A protein surface that mixes oily side chains with charged and polar ones poses a double problem. A binder must shield the nonpolar parts from water, yet any polar group it covers along the way needs a new partner to replace the water it loses. The target here, a response regulator from Telluribacter, presents such a surface across its helices, strands and loops, and the binder is a helical miniprotein of 80 residues. All structures and binding effects described here are inferred by computation, not observed in experiments.

The target sequence is: MIKNLLIIDDDPHSVELTEHVVRDYQFAEKIKVLANGREGLSYFNLLATEPNVPAPELVILDLYMPIMNGWEFLDAFSIRYRDRFPQTCFCLLSASKSPEDKLKSLSYSCVIYLINKPIAARHLGFLEKFLQSRSQLFLNTGEKWE

The starting binder sequence is: GLEKAEKKLKDLLKPYFSKKQQKIILNIFKKQSPEDKKEFAIRSLNYYLGVPKKKTSKERFSKIVSAALKYAEAYKKSKQ

The two are predicted to dock like this:
């Protein structure tokens, strides 16, 4: 179980479904929801100025959103916050399968998965194993993620 | 063969990872599994080599991924 999950998704129905699957799996202790990429950037700015507030271990990020879409958010995050939050990982949600989106997602090292909606228990299984393996690898180097 | 594929991968990993970390990475790739586990391994390398303290070029990343997939295939073949 991770401590802090962030969901960035503008669709209340999509958010409700995602929260249900996450809670049913017992994937995360705390869930925060933001409605677009601009709110996402504002949140990371807050985290950068408040060092005692824990950063999310995972962000479930919808690619299609008004105001600032998921790709625009990832570009800004990569420039402004990636070095400050090297432990934050992203799972992208897409409405359709696109080989171009999968290839594009690999250009962002913080993106650990891209899935087609709806999110399901097997996707959470993948993410859980990834985050556990990540901790093991960096623990053995003496590096800290928190 | 398997020895050659393992040596090639380890040589490419040495600038970024300790011997213990190299063993963990090799274990990730040698365990055969459905497509999701191959995706997991590729995502793991992309993440680990993109962490700010371990920066690598896209060209070097591509070489490491190719060598890791060859190691995984050689390992699977050696168990037949």
């Amino acid at each position: 179980m991770i401590k802090n999950l962030l969901i960035i998704d503008d669709d209340p129905h999509s958010v409700e479904l995602t929260e249900h699957v996450v809670r049913d799996y017992q994937f995360a202790e705390k869930i925060k929801v933001l409605a677009n990429g601009r709110e996402g950037l504002s949140y990371f700015n807050l985290l950068a100025t408040e060092p005692n507030v824990p950063a999310p271990e995972l962000v479930i990020l919808d690619l299609y959103m008004p105001i600032m879409n998921g790709w625009e958010f990832l570009d800004a995050f990569s420039i402004r916050y990636r070095d400050r939050f090297p432990q934050t990982c992203f799972c992208l949600l897409s409405a359709s399968k696109s080989p171009e989106d999968k290839l594009k997602s690999l250009s962002y090292s913080c993106v650990i998965y891209l899935i087609n909606k709806p999110i399901a228990a097997r996707h959470l299984g993948f993410l859980e194993k990834f985050l556990q393996s990540r901790s093991q690898l960096f623990l053995n180097t003496g590096e800290k993620w928190e | 063969g398997l020895e050659k594929a393992e040596k090639k991968l380890k040589d490419l990993l040495k600038p970024y990872f300790s011997k213990k970390q190299q063993k963990i990475i090799l274990n990730i790739f040698k365990k055969q599994s459905p497509e999701d586990k191959k995706e997991f391994a590729i995502r793991s390398l992309n993440y680990y080599l993109g962490v700010p303290k371990k920066k690598t070029s896209k060209e070097r990343f591509s070489k490491i991924v190719s060598a890791a997939l060859k190691y995984a295939e050689a390992y699977k073949k050696s168990k037949q």

In the starting model, the binder meets the target mainly through helix 3, with further contacts from helix 2. Each step makes a swap in the template, the best design so far, and is judged against it. Swaps are always in the binder.

The first step is S44A. The binder's Ser44, in the middle of helix 3, only grazes the target's Phe130. Binding is predicted to stay about the same, and the template is unchanged. Alanine makes the same glancing contact, which suggests that the serine hydroxyl contributes little and that either small side chain fits.

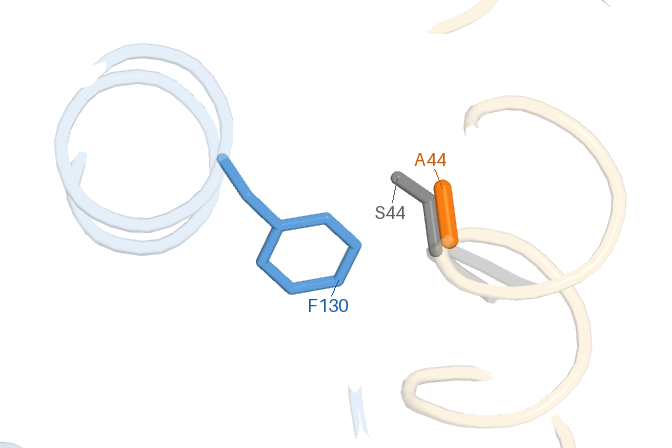
S44A beside the target's Phe130, with the old side chain in gray, the new one in orange and target residues in blue. Throughout, dashed lines are the polar contacts of just the one model drawn; only those that persist from model to model count as bonds in the text.

S44P replaces the same serine, with its light touch on Phe130, by proline. This variant is predicted to bind more weakly and is set aside. It has no reliable modelled position on the target, so its contacts cannot be read. Since alanine is tolerated, the likely trouble lies in the backbone: proline lacks the amide hydrogen that a helix needs for its internal hydrogen bonds.

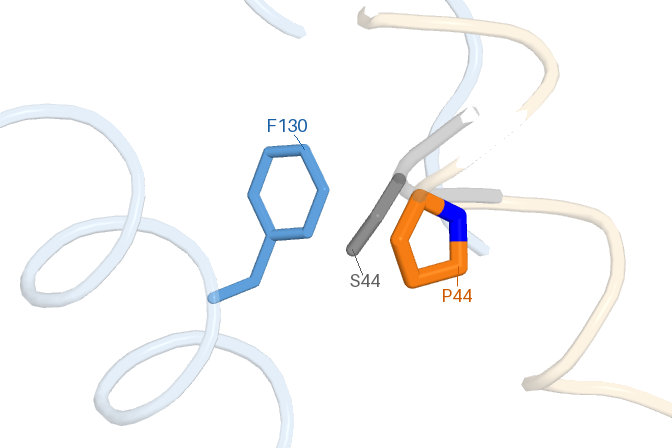
S44P, shown with the target's Phe130.

Q21V moves to helix 2, where the binder's Gln21 rests against the target's Thr141. The prediction is for essentially unchanged binding, so glutamine stays. Valine touches the target's Leu137, Thr141 and Glu143, and the binder's Tyr47 picks up Phe138. A longer list of neighbors evidently need not make a better interface.

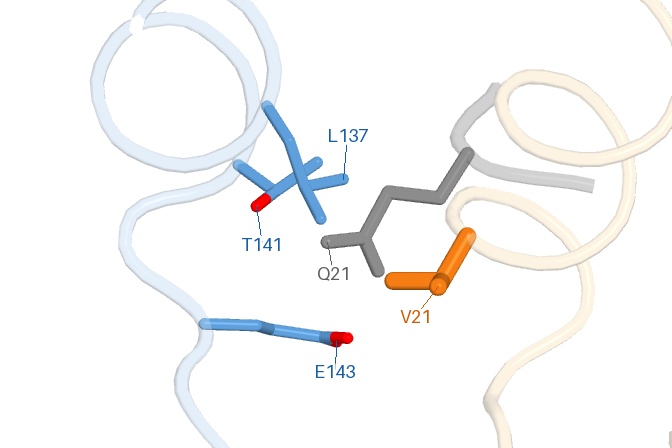
Q21V among the target's Leu137, Thr141 and Glu143.

R43E reverses a charge on helix 3. The binder's Arg43 hydrogen-bonds to the target's Ser105 and to the backbone of Val111, while lying against Leu106, Ile112 and Phe130. The swap is predicted to impair binding and is dropped. No dependable complex emerges, but the chemistry suggests a reason: glutamate is shorter than arginine, and its carboxylate cannot donate hydrogen bonds.

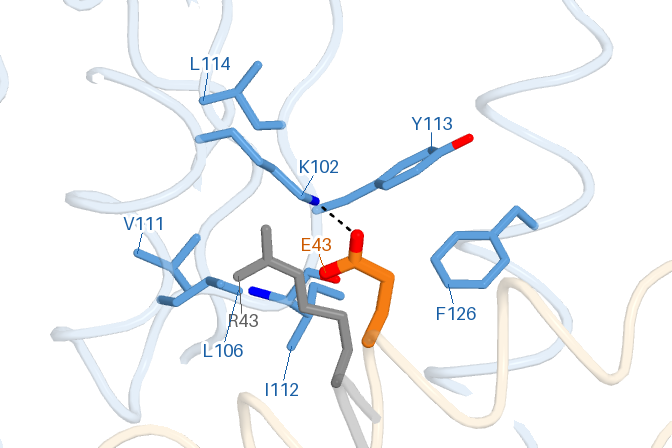
R43E with nearby target residues, including Lys102, Leu106, Val111 and Ile112.

R43I puts a purely nonpolar side chain into that same setting of hydrogen-bond partners and oily neighbors. The design is predicted to bind worse, again with an uncertain placement, and Arg43 remains. Taken together, the two swaps imply that avoiding a negative charge is not enough. The site probably suits arginine because it combines a long stalk for packing with a tip that donates hydrogen bonds.

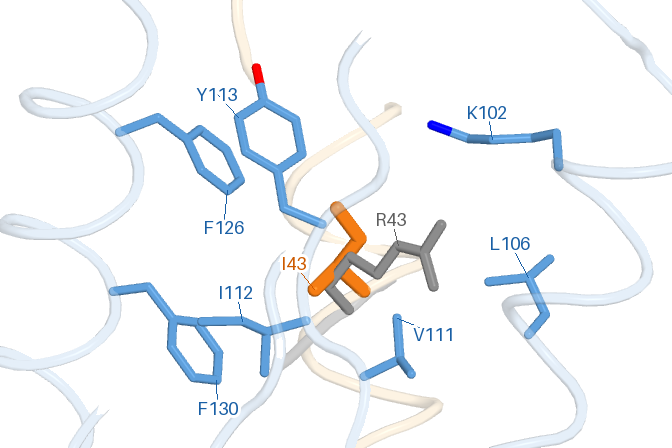
R43I with the target's Leu106, Val111, Ile112, Phe130 and their neighbors.

In F40V, the residue replaced is the binder's Phe40, whose ring sits on helix 3 against the target's Phe126, Lys129, Phe130 and Ser133. With valine, the binder is predicted to bind more weakly, and the template keeps phenylalanine. The variant cannot be placed with confidence. Valine is hydrophobic but probably too small to cover this stretch of target helix, and its branched shape is also less favorable within a helix.

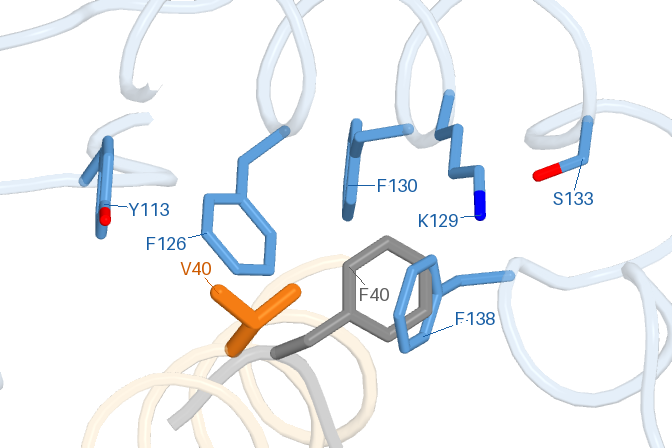
F40V facing the target's Phe126, Lys129, Phe130 and Ser133.

E39R changes the adjacent binder residue, Glu39, which forms a salt bridge with the target's Lys102 and leans on Tyr113 and Phe126. This reversal is predicted to impair binding and is not kept. The model offers no trustworthy contacts, but a positive side chain would forfeit the salt bridge and could be repelled by the lysine.

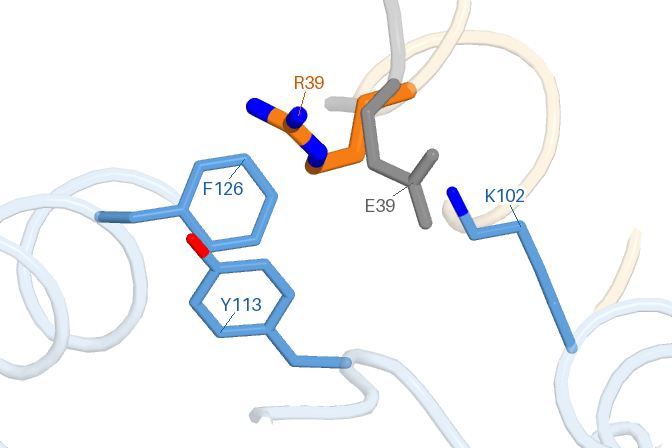
E39R near the target's Lys102, Tyr113 and Phe126.

I24A trims the binder's Ile24, a helix 2 residue that lies against the target's Leu137. Predicted binding hardly moves, and the template stands. Alanine merely brushes Leu137 and Asn140, so the isoleucine's packing appears to be dispensable in this design.

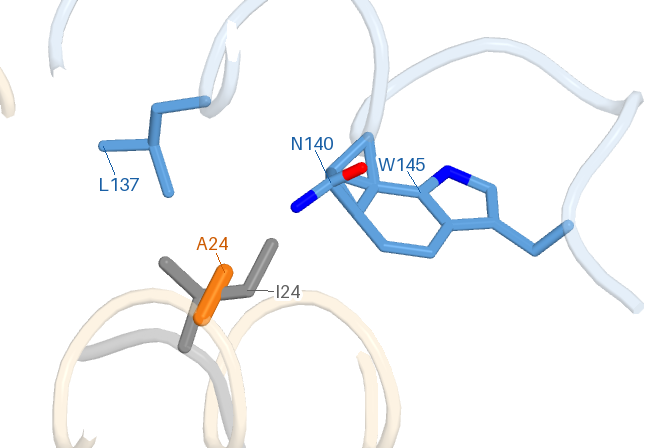
I24A with the target's Leu137, Asn140 and Trp145.

Y47D returns to helix 3. The binder's Tyr47 hydrogen-bonds to the backbone of the target's Pro86 and nestles against Cys89, Phe130 and Arg134. The aspartate variant is predicted to bind worse and is discarded. Its position on the target is unresolved. A short, charged side chain presumably cannot fill the space of the ring, and would be costly to strip of water.

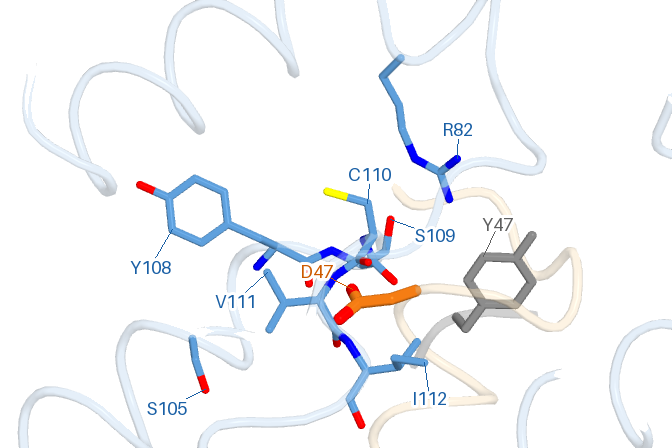
Y47D overlaid on the template's pose, with target residues including Arg82, Ser109, Val111 and Ile112.

D36F alters the loop leading into helix 3, where the binder's Asp36 makes only faint contact with the target's Tyr113 and Phe126. The swap is predicted to improve binding, and this design becomes the template. Phe36 packs against Phe126, and elsewhere the binder's Ile24 meets Gln136, Ile28 meets Ser133, and Ser44 settles onto Phe130. An aromatic ring plausibly suits this aromatic patch better than a carboxylate does, though the gain may be shared with the closer fit elsewhere.

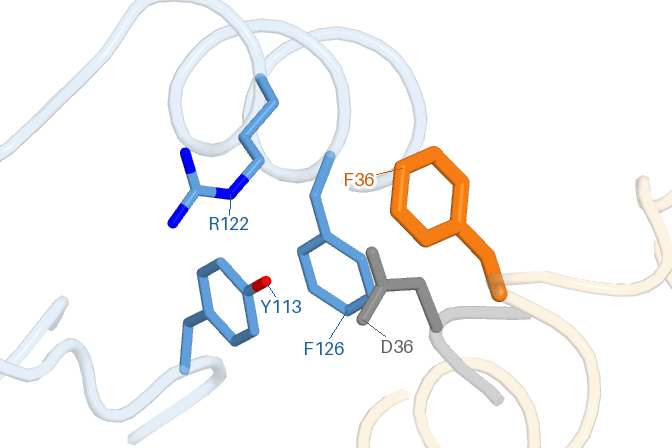
D36F beside the target's Tyr113, Arg122 and Phe126.

I25L exchanges one isomer for another on helix 2, where the binder's Ile25 touches the target's Leu137 in the current template. The result is predicted to bind more weakly, so isoleucine stays. Leucine finds no lasting contact with the target. The binder's Asn46 and Tyr48 gain packing on Leu106 and Arg134, but Ile24 loses Gln136, Ser44 loses Phe130, and Tyr47 loses Phe138. Moving the branch point of a side chain may be enough to shift how the helices sit.

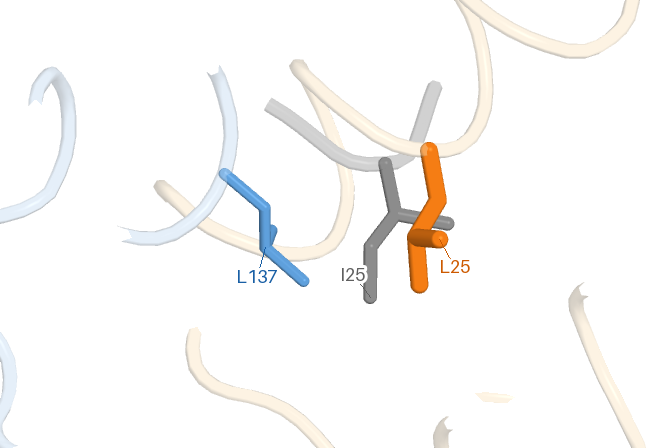
I25L next to the target's Leu137.

F36R revisits the binder's loop, replacing the ring that now rests on the target's Phe126. The variant is predicted to bind far worse, and Phe36 is retained. No convincing bound arrangement is found. Of the residues tried here, the aromatic one fares best and both charged ones fare less well, perhaps because they are poorer partners for Phe126. Arginine might also be repelled by the target's nearby Arg122.

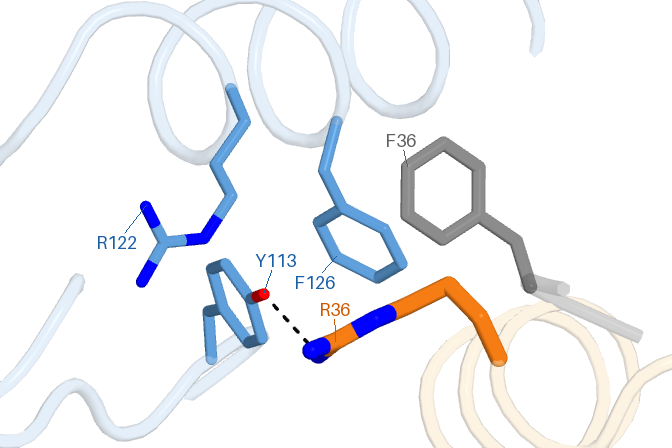
F36R with the target's Tyr113, Arg122 and Phe126.

Y47Q offers a neutral, polar replacement for the binder's Tyr47, which in this template bonds to the backbone of the target's Pro86 and packs against Cys89, Phe130, Arg134 and Phe138. It is predicted to impair binding severely and is rejected. Here too the complex is poorly defined. Glutamine can form hydrogen bonds and carries no charge, so the problem it shares with aspartate is probably the loss of tyrosine's reach and broad ring.

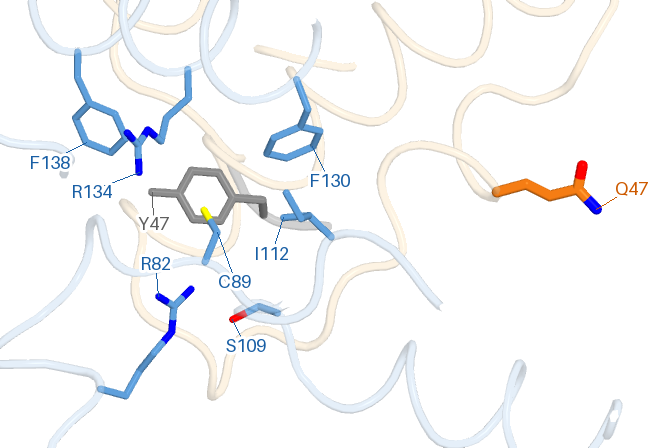
Y47Q overlaid on the template's pose, with target residues including Cys89, Phe130, Arg134 and Phe138.

P52K changes the end of helix 3. The binder's Pro52 lay against the target's Asp83 and Pro86 at the start, but in the current template it only skims Trp145 and Glu146. The lysine variant is predicted to bind far more tightly and takes over as the template. Lys52 packs on Trp145, a reasonable pairing because lysine's long hydrocarbon stalk can lie along an indole ring. Removing proline may also let the end of the helix adjust, and this swap cannot separate the two effects.

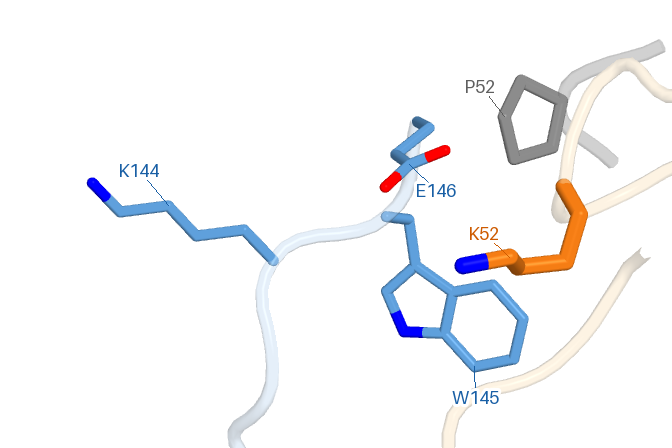
P52K near the target's Lys144, Trp145 and Glu146, with the previous binder overlaid on the new pose.

V51L lengthens the neighboring helix 3 residue, the binder's Val51, which contacts the target's Phe138 and Trp145. This swap is predicted to improve binding and is carried forward in the template. Leucine keeps the same partners. Around it, the binder's Phe17 reaches Trp145, and Gln21 trades Thr141 for packing on Glu143 and a hydrogen bond to the backbone of Lys144, while Arg43 loses touch with Tyr113. Leucine probably fills the space by the aromatic rings more fully, helping the target's tail settle against the binder.

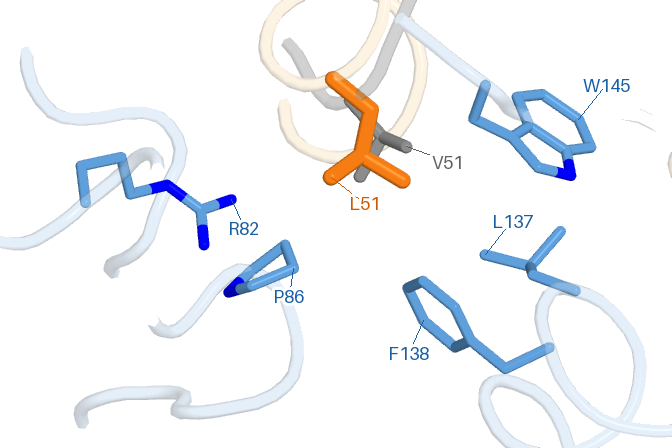
V51L with the target's Phe138 and Trp145 and the nearby Arg82, Pro86 and Leu137.

I25L now comes up in a different setting, since the binder's Ile25 lies against the target's Trp145 in this template. The leucine version is predicted to bind worse and is left behind. Leucine still touches Trp145, the binder's Phe36 gains contact with Arg122 and Phe126, and the backbone of Lys31 bonds to Lys129. However, the binder's Gln21 loses its hydrogen bond to Lys144, Ile28 leaves Gln136, and Glu35 loses a salt bridge with Lys129. These mixed changes give no single cause, though the outcome in both templates points to a preference for isoleucine's shape.

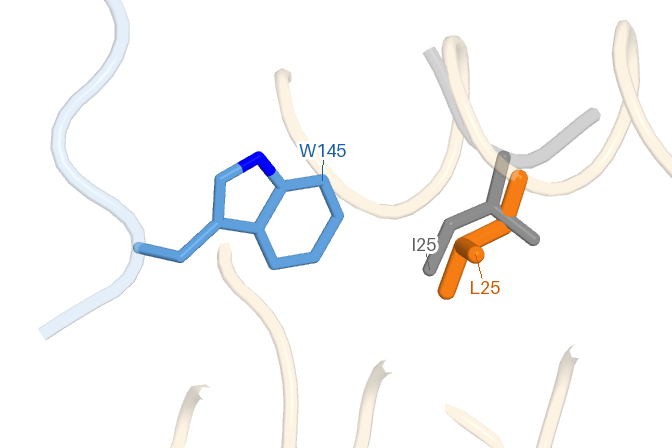
I25L beside the target's Trp145.

K37Q removes a charge from the binder's Lys37, a loop residue with no persistent target contact. Binding is predicted to be much as before, and the template keeps lysine. Glutamine likewise stays clear of the target. The binder's Phe36 regains Phe126 while Glu35 loses its salt bridge with Lys129, so these changes either offset each other or matter little.

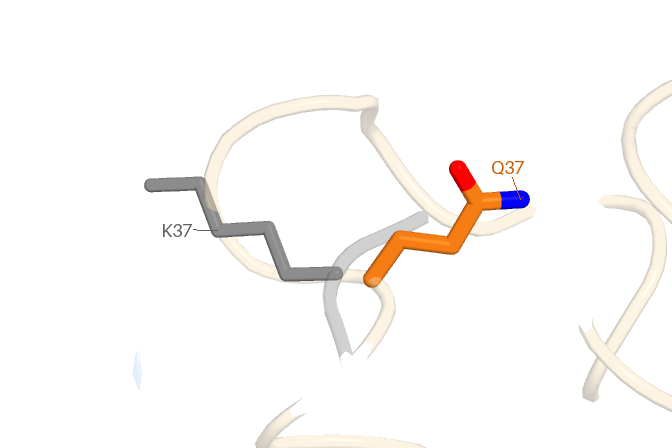
K37Q, with no target residue close enough to be drawn.

N46K replaces the binder's Asn46, which hydrogen-bonds from helix 3 to the backbone of the target's Leu106. The variant is predicted to bind more weakly and is not adopted. Lysine packs against Leu106 without making that bond. The binder's Arg43 gains a bond to the backbone of Ser105 and Leu51 reaches Pro86, but Gln21 loses Glu143 and Glu35 loses Lys129. Asparagine's short amide is probably at the right distance for the target backbone, whereas lysine's amine may overshoot it.

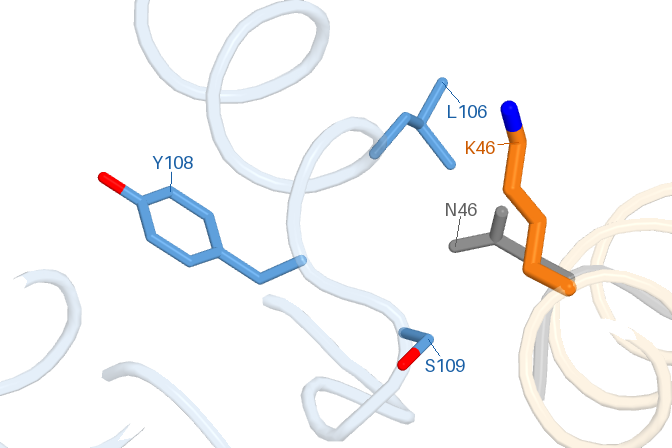
N46K near the target's Leu106, Tyr108 and Ser109.

The best design overall is D36F/V51L/P52K, which is predicted to bind far more tightly than the starting binder, with a confidently modelled interface.

Its sequence is: GLEKAEKKLKDLLKPYFSKKQQKIILNIFKKQSPEFKKEFAIRSLNYYLGLKKKKTSKERFSKIVSAALKYAEAYKKSKQ

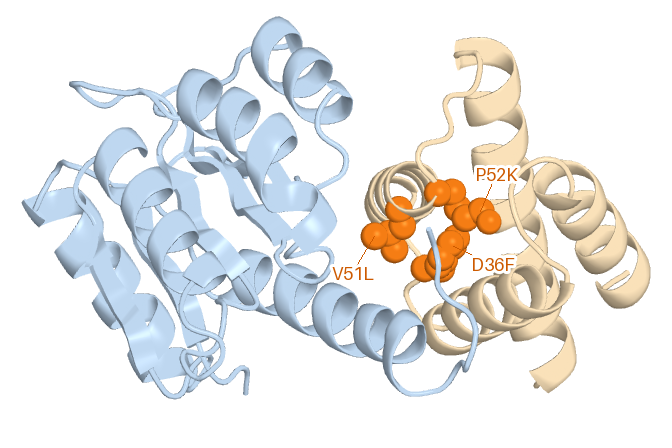
The whole final complex, with the target in pale blue, the binder in pale orange and the side chains that differ from the start as orange spheres.

The predictions favor a binder whose interface is carried by helix 3. They call for a large aromatic residue at position 40 against the target's Phe126 and Phe130, and a tyrosine at 47 that packs by Cys89, Phe130 and Arg134 while bonding to the backbone of Pro86. Alongside these, the binder does best with an acidic residue at 39 facing Lys102, arginine at 43 bridging Ser105 and its nonpolar neighbors, and a short amide at 46 for the backbone of Leu106.

At the ends of that helix, the predictions favor phenylalanine at 36, although it has no steady target contact in the final model, and leucine at 51 with lysine at 52 against the target's Trp145. The binder's Phe17, Gln21, Ile24 and Ile25 also gather around that tryptophan. Positions 21 and 24 tolerate smaller residues in the starting design but are not retested in this arrangement, while 37 accepts glutamine and 44 accepts alanine. The choices to avoid, on these predictions, are proline at 44 or 52, arginine at 36 or 39, shorter replacements at 40, 43 and 47, lysine at 46, and even the modest change from isoleucine to leucine at 25.